# A nanobody against a RelE/ParE family toxin

Target, a type II toxin-antitoxin system RelE/ParE family toxin from Aquibium: MKIRLTRAASDEIQDIYGYLAIQLPSARAGFEERLLQVLRDIRDFPETGRATDKASVRIRNTRPYPYLIYFRTSASEVVVVRVLHGARDPKLCPPDLASRYP

Starting nanobody: QVQLVESGGGLVQAGGSLRLSCAASGYTFSRYPMGWFRQAPGKEREGVAAMLFGTGGTLYADSVKGRFTISRDKGKNTVYLQMDSLKPEDTATYYCAAIRILLGSGGKDQWGQGTQVTVSS

Backbone model:
Amino acid sequence: MKIRLTRAASDEIQDIYGYLAIQLPSARAGFEERLLQVLRDIRDFPETGRATDKASVRIRNTRPYPYLIYFRTSASEVVVVRVLHGARDPKLCPPDLASRYP
Amino acid sequence: QVQLVESGGGLVQAGGSLRLSCAASGYTFSRYPMGWFRQAPGKEREGVAAMLFGTGGTLYADSVKGRFTISRDKGKNTVYLQMDSLKPEDTATYYCAAIRILLGSGGKDQWGQGTQVTVSS
């Protein structure tokens, strides 16, 4: 299965990395490693994660980091559409985790 | 293909000000977060300030917040660091960087050559 990112998702990942580089530099390498692991998991097992109200859109978390990966799946590819701070969805990112990485 | 050239460093007395410039060539800085880092002798390089791409916001390390200001001139492809109320602890080589994440290859910032800032007491 092929995986790609939209421009919006790519820009959001770059901003997260920029934020960590300045505000939490000790976390940036761990976040990159975790992000790559989750992206591989989504590529290989796209049925995982939580379903949303929007058909074919699913969410994976990046714990211990508070970012949520929104993706959709077709027969031939997985598309990561957004990567957002989980304060937007408390069910998937408890407030105490969200406050740790504002 | 991005080339980053810092300028504006120098010797200044405590309480003084300097303005650093970073000229970017090749790909525009509007595609990546742009930032300033610094390294004093015997210390690890630390982040100082960044200008985010997606949200357009600015970030500062706690040690410089309220004293330093990052800005850009989009017409000249240039990022600035205005440094006010300078302290001897700000003495370091200052680097401009394009903050890049290269998935699958590890994240690598793109760095300039550095400009020395020395703050005397």

The site was mostly helical. The binder's CDR1 and CDR2 lay along the target's R7 to Q23 stretch, while CDR3 reached across to target E32, L36 and L39 and to L5 on a strand. Residues are numbered sequentially along each chain, not by an antibody scheme. All structures and binding effects here were computed, not measured.

## Polar contacts and packing across the three loops

Judged against the starting sequence, the first lead, G107A+D109L conferred diminished predicted binding. In CDR3, the G107 backbone had hydrogen-bonded to target E32, and D109 had formed a salt bridge with target R28. Leucine cannot pair with a charge, and alanine restricts a backbone more than glycine, but the model gave no reliable pose to show which mattered.

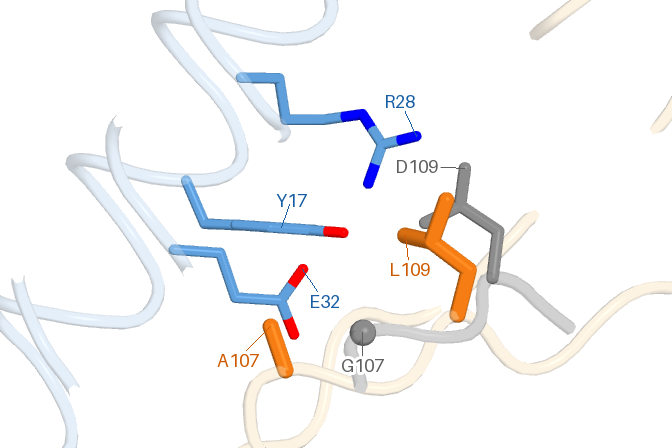
G107A+D109L near target Y17, R28 and E32, with old side chains gray, new ones orange and target residues blue. Here and below, any dashes link polar atoms that lie close in one sampled model; the text follows the consensus of the predictions, so the two can differ.

As a result of L52Y+G104F, much predicted affinity was lost. CDR2's L52 had rested on target D15 and G18, while CDR3's G104 only grazed target L36. Both replacements added aromatic bulk, so crowding was plausible, though the complex could not be modelled with confidence.

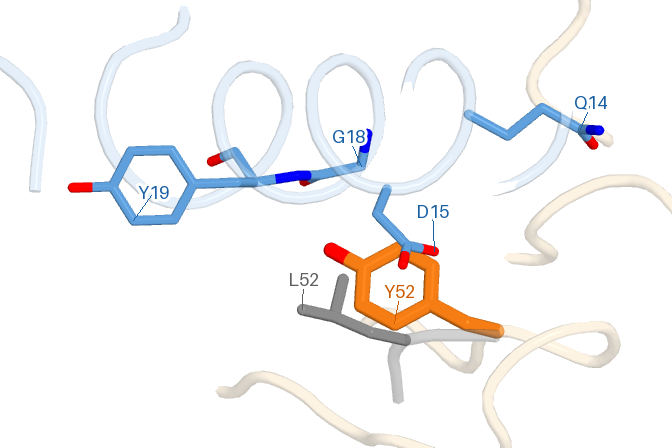
L52Y with target Q14, D15, G18 and Y19.

With R31Y+L59G in place, modelled binding was far weaker than for the current lead. CDR1's R31 had sat near the like charge of target R7, and CDR2's L59 had covered target Y19 and I22. The pose was uncertain, but losing leucine's hydrophobic surface may have outweighed any relief from repulsion.

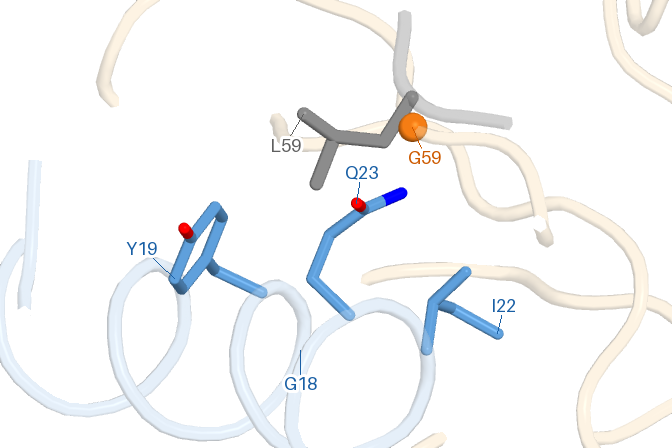
L59G with target G18, Y19, I22 and Q23.

Under R31H+I99V, the predicted interface became weaker. Histidine removed most of the positive charge near target R7, while valine shortened the CDR3 side chain that had lain against target Y17 and G18. No dependable structure emerged to separate these effects.

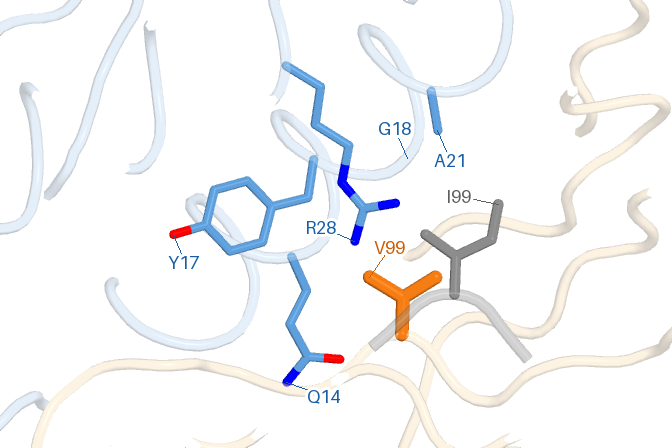
I99V with target Q14, Y17, G18, A21 and R28.

The G54D+D109T variant lost a great deal of predicted affinity. The backbone of CDR2's G54 had hydrogen-bonded to target D15, so aspartate here probably brought negative charge to an acidic surface. Threonine also gave up the salt bridge to target R28. The binder's placement remained unresolved.

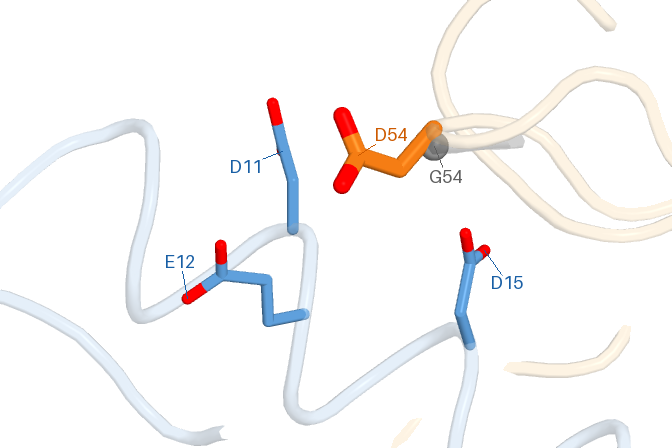
G54D with target D11, E12 and D15.

Relative to the current lead, R31H+Y32R conferred greatly diminished predicted binding, again without a trustworthy pose. CDR1's Y32 had packed against target Q14. Since R31H had cost less when paired with I99V, exchanging this flat ring for a flexible, charged arginine was the likelier source of the larger drop.

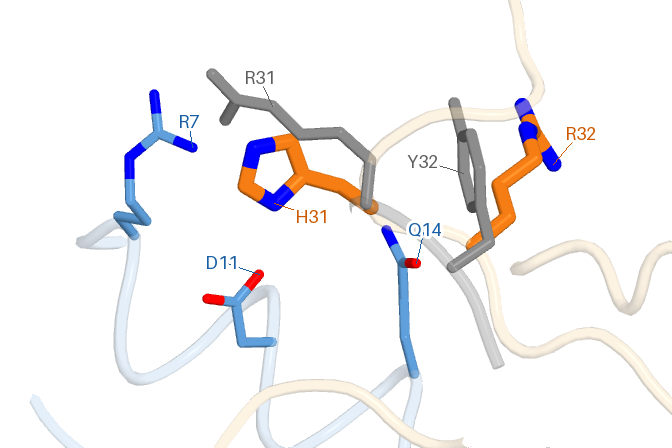
R31H+Y32R with target R7, D11 and Q14.

As a result of Y32F+G106S, predicted affinity was neither gained nor lost, and the lead stayed unchanged. F32 only brushed target Q14, and S106 gave up glycine's marginal touch on target E32. Binder L103 also left target L36, and the bond from G107 to target E32 disappeared. These contacts were apparently dispensable, or their loss was offset in some unseen way.

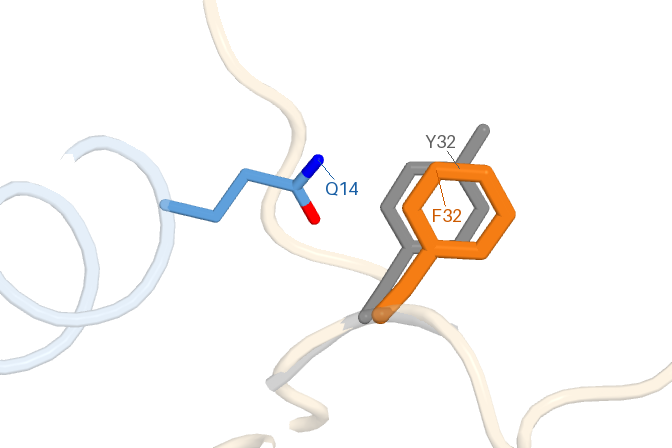
Y32F with target Q14.

With F53E+G104K in place, computed binding was much weaker. CDR2's F53 had packed against target D11 and bonded through its backbone to target D15. Glutamate likely repelled those acids, while lysine put a charge near hydrophobic target L36. Neither idea could be checked against a credible pose.

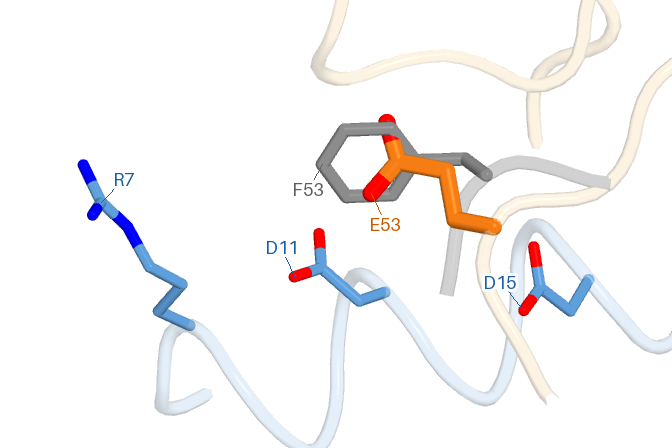
F53E with target R7, D11 and D15.

## CDR3 between the helices, and the contact at Q14

Under I101F+D109I, the predicted interface became far stronger, and this design became the current lead. I101 had touched target I13, Q14, Y17 and E32. F101 left E32, kept the others, reached target L5, L35, L36 and L39, and added a backbone hydrogen bond to Q14. Its ring seemed to fill a hydrophobic pocket that isoleucine only entered.

I109 made no steady contact, so the salt bridge to target R28 was evidently not essential. Elsewhere, binder R31 packed against target R7, G107 bonded to target Y17, and L103 traded target L36 for I3, while I99 left target G18. The contacts pointed to F101 as the main contributor, although it was not tested alone.

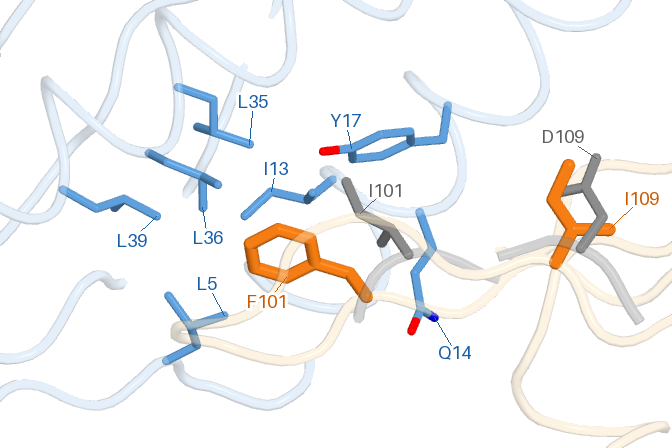
I101F+D109I with target L5, I13, Q14, Y17, L35, L36 and L39.

The F101L+K108S variant lost much of the new lead's predicted affinity. L101 kept the backbone bond to target Q14 and touched target I13, Y17 and E32, but missed L5, L35, L36 and L39. CDR3's position 108 merely exchanged a glancing contact with target R28 for one with Y17. Binder L103 also lost target I3, and G107 its bond to Y17. Hydrophobicity without the ring's reach appeared insufficient.

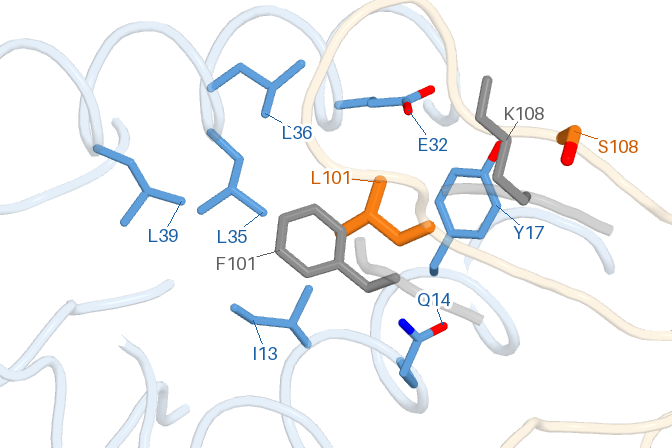
F101L+K108S with target I13, Q14, Y17, E32, L35, L36 and L39.

Judged against the current lead, Y32N+K108I conferred diminished predicted binding. The smaller N32 scarcely met target Q14, and I108 found no stable partner. Binder F101 stopped packing against Q14 and G107 lost its bond to target Y17, suggesting that these peripheral positions helped to seat CDR3.

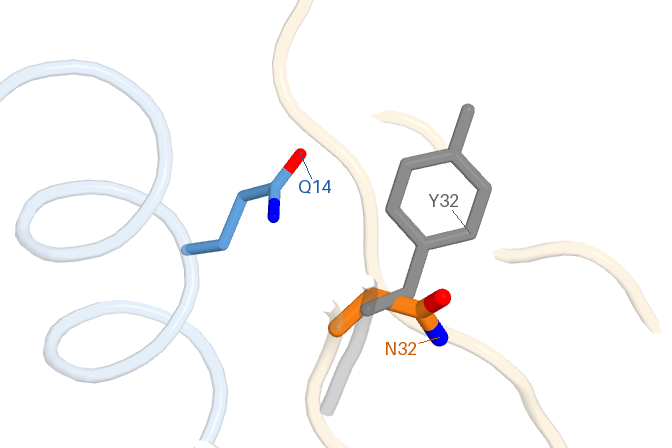
Y32N with target Q14.

## The acidic patch, the strand and the surroundings of Y17

As a result of G54A+L102S, predicted affinity was gained, and both replacements were carried into a new lead. A54 retained the backbone bond to target D15 and added packing against target D11 and E12, while neighboring binder T55 gained a hydrogen bond to D15. CDR3's position 102 had no lasting contact before or after. A small, neutral methyl group seemed to suit the acidic patch where the earlier aspartate had not, though S102 may have helped indirectly.

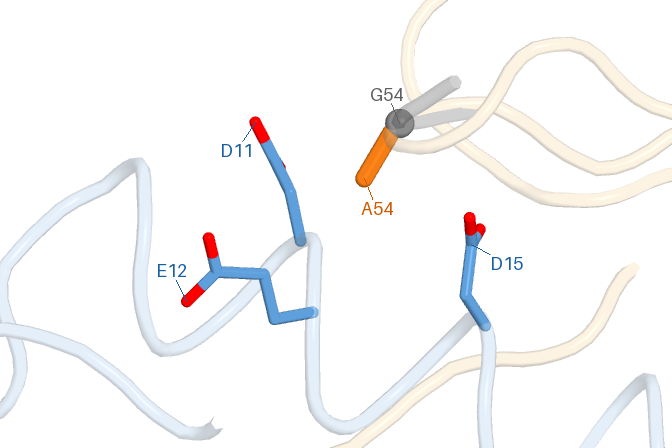
G54A with target D11, E12 and D15.

With I99V+F101I in place, modelled binding was far weaker than for the current lead. V99 still met target Y17, but I101 lost the ring's contacts with target L5, L35 and L36, keeping those with I13, Q14 and Y17. Binder L103 picked up target R4. As with leucine, an underfilled pocket was the likely explanation, although I99V had also appeared in an earlier losing pair.

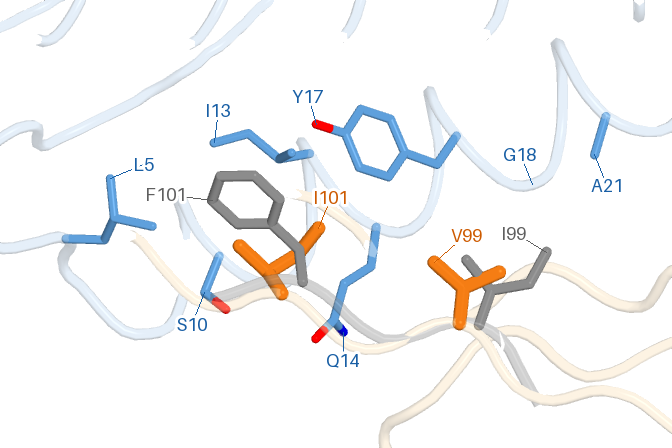
I99V+F101I with target L5, S10, I13, Q14, Y17, G18 and A21.

Under R31P+L103H, the predicted interface became weaker. In the current lead, R31 packed against target R7 despite their like charges and formed a salt bridge with target D11. Proline only skimmed R7, D11 and Q14. In CDR3, H103 kept leucine's contacts with target I3 and L5, though a polar ring may have suited those hydrophobic strand residues less well.

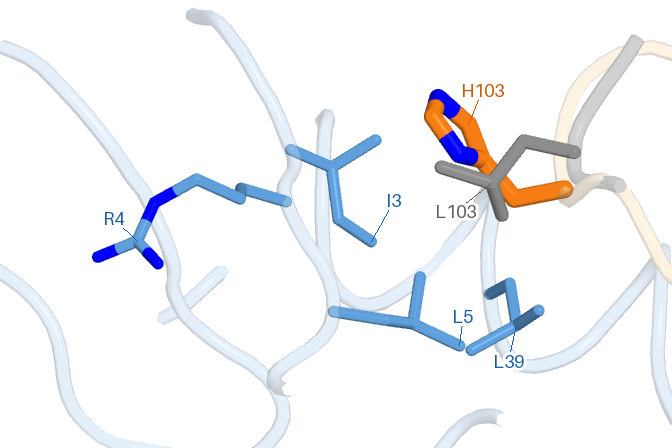
L103H with target I3, R4, L5 and L39.

The R31I+G106L variant lost predicted affinity. Isoleucine likewise gave up the salt bridge to target D11 and made only faint contact nearby. L106 packed against target E32 and L36, where glycine had lightly touched Y17 and E32. Binder I99 regained target G18, but F101 lost L36. The added packing apparently could not repay the lost charge pair and the disturbance around the ring.

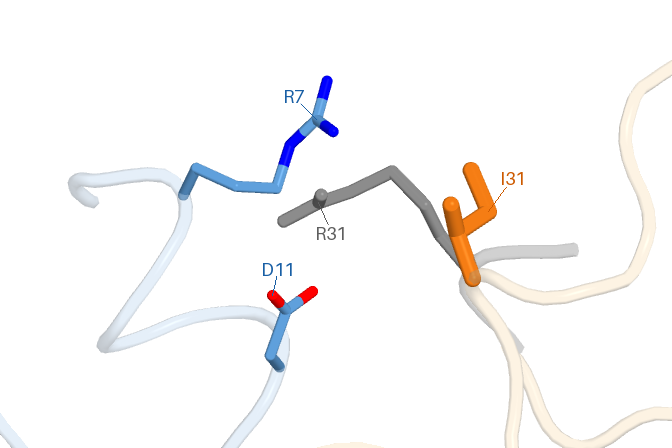
R31I with target R7 and D11.

Compared with the current lead, L52A+L103Y conferred greatly diminished predicted binding. A52 kept target D15 but no longer reached G18, and binder T55 lost its hydrogen bond to D15. Y103 retained target I3, exchanged L5 for L39 and hydrogen-bonded to target R43, while binder F101 also lost L5. A looser fit in both loops probably outweighed the new bond.

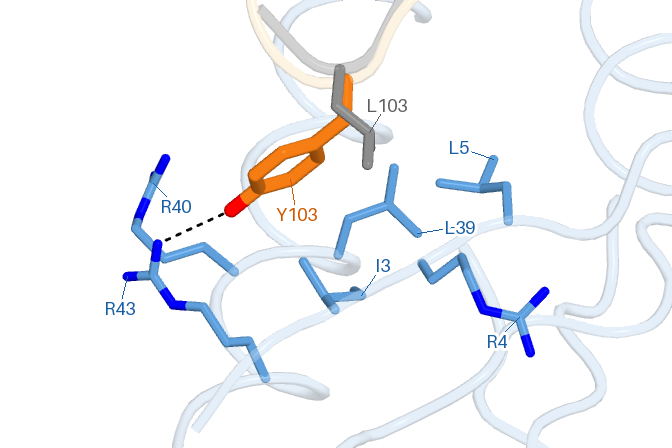
L103Y with target I3, R4, L5, L39, R40 and R43.

As a result of A50R+I99L, much predicted affinity was lost. CDR2's A50 had packed against target I22, whereas R50 met target G18 and bonded to the Q14 backbone. L99 still touched target Y17, and binder G107 gained a backbone bond to target R28. However, binder Y32 came off target Q14, L52 came off G18, and T55 lost its side-chain bond to D15. The long arginine may have displaced its neighbors.

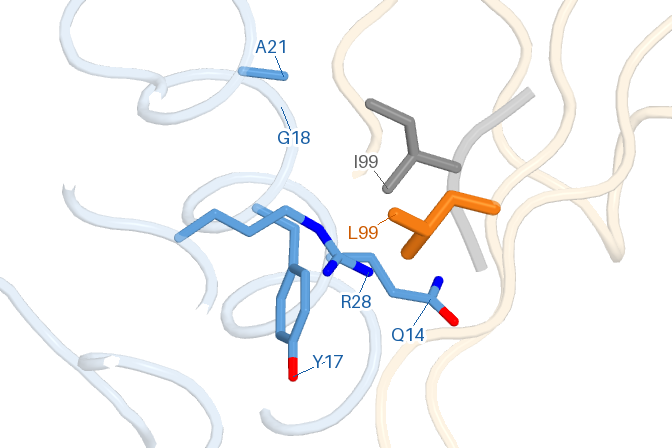
I99L with target Q14, Y17, G18, A21 and R28.

## What the target asks of a binder

The best design overall carried G54A+I101F+L102S+D109I and was predicted to bind far better than the start, with a confidently modelled interface.

Final sequence: QVQLVESGGGLVQAGGSLRLSCAASGYTFSRYPMGWFRQAPGKEREGVAAMLFATGGTLYADSVKGRFTISRDKGKNTVYLQMDSLKPEDTATYYCAAIRFSLGSGGKIQWGQGTQVTVSS

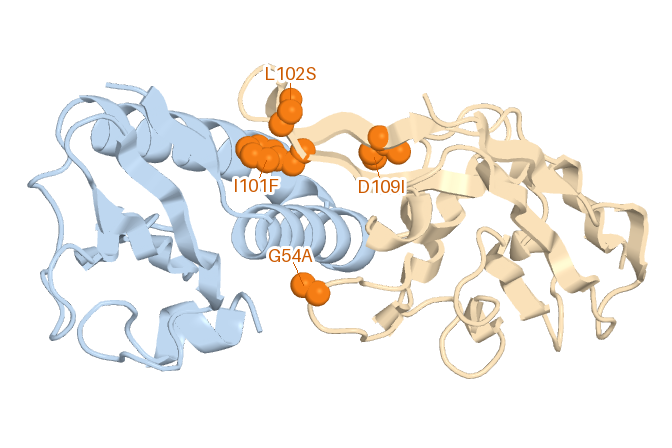
The final complex, with the target pale blue, the binder pale orange and side chains that differ from the start as orange spheres.

Because replacements came in pairs, each preference is an inference. Most clearly, the predictions favored phenylalanine over leucine or isoleucine at binder position 101, filling the pocket formed by target L5, I13, Y17, L35 and L36. Beside it, they favored L103 on the target's I3 and L5, and I99 on its Y17.

Along the target's acidic D11, E12 and D15, the predictions favored neutral packing from binder L52, F53 and A54, hydrogen bonds from the CDR2 backbone and T55, and a salt bridge from R31. They also favored an aromatic residue at binder 32 by target Q14, a small one at 50 by target I22, and leucine at 59 over target Y19 and I22. Binder positions 102 and 109 needed no steady target contact.

The predictions argued against acids at binder 53 or 54, bulk at 50 or 104, either enlarging or trimming L52, and winning a new hydrogen bond at the expense of existing packing.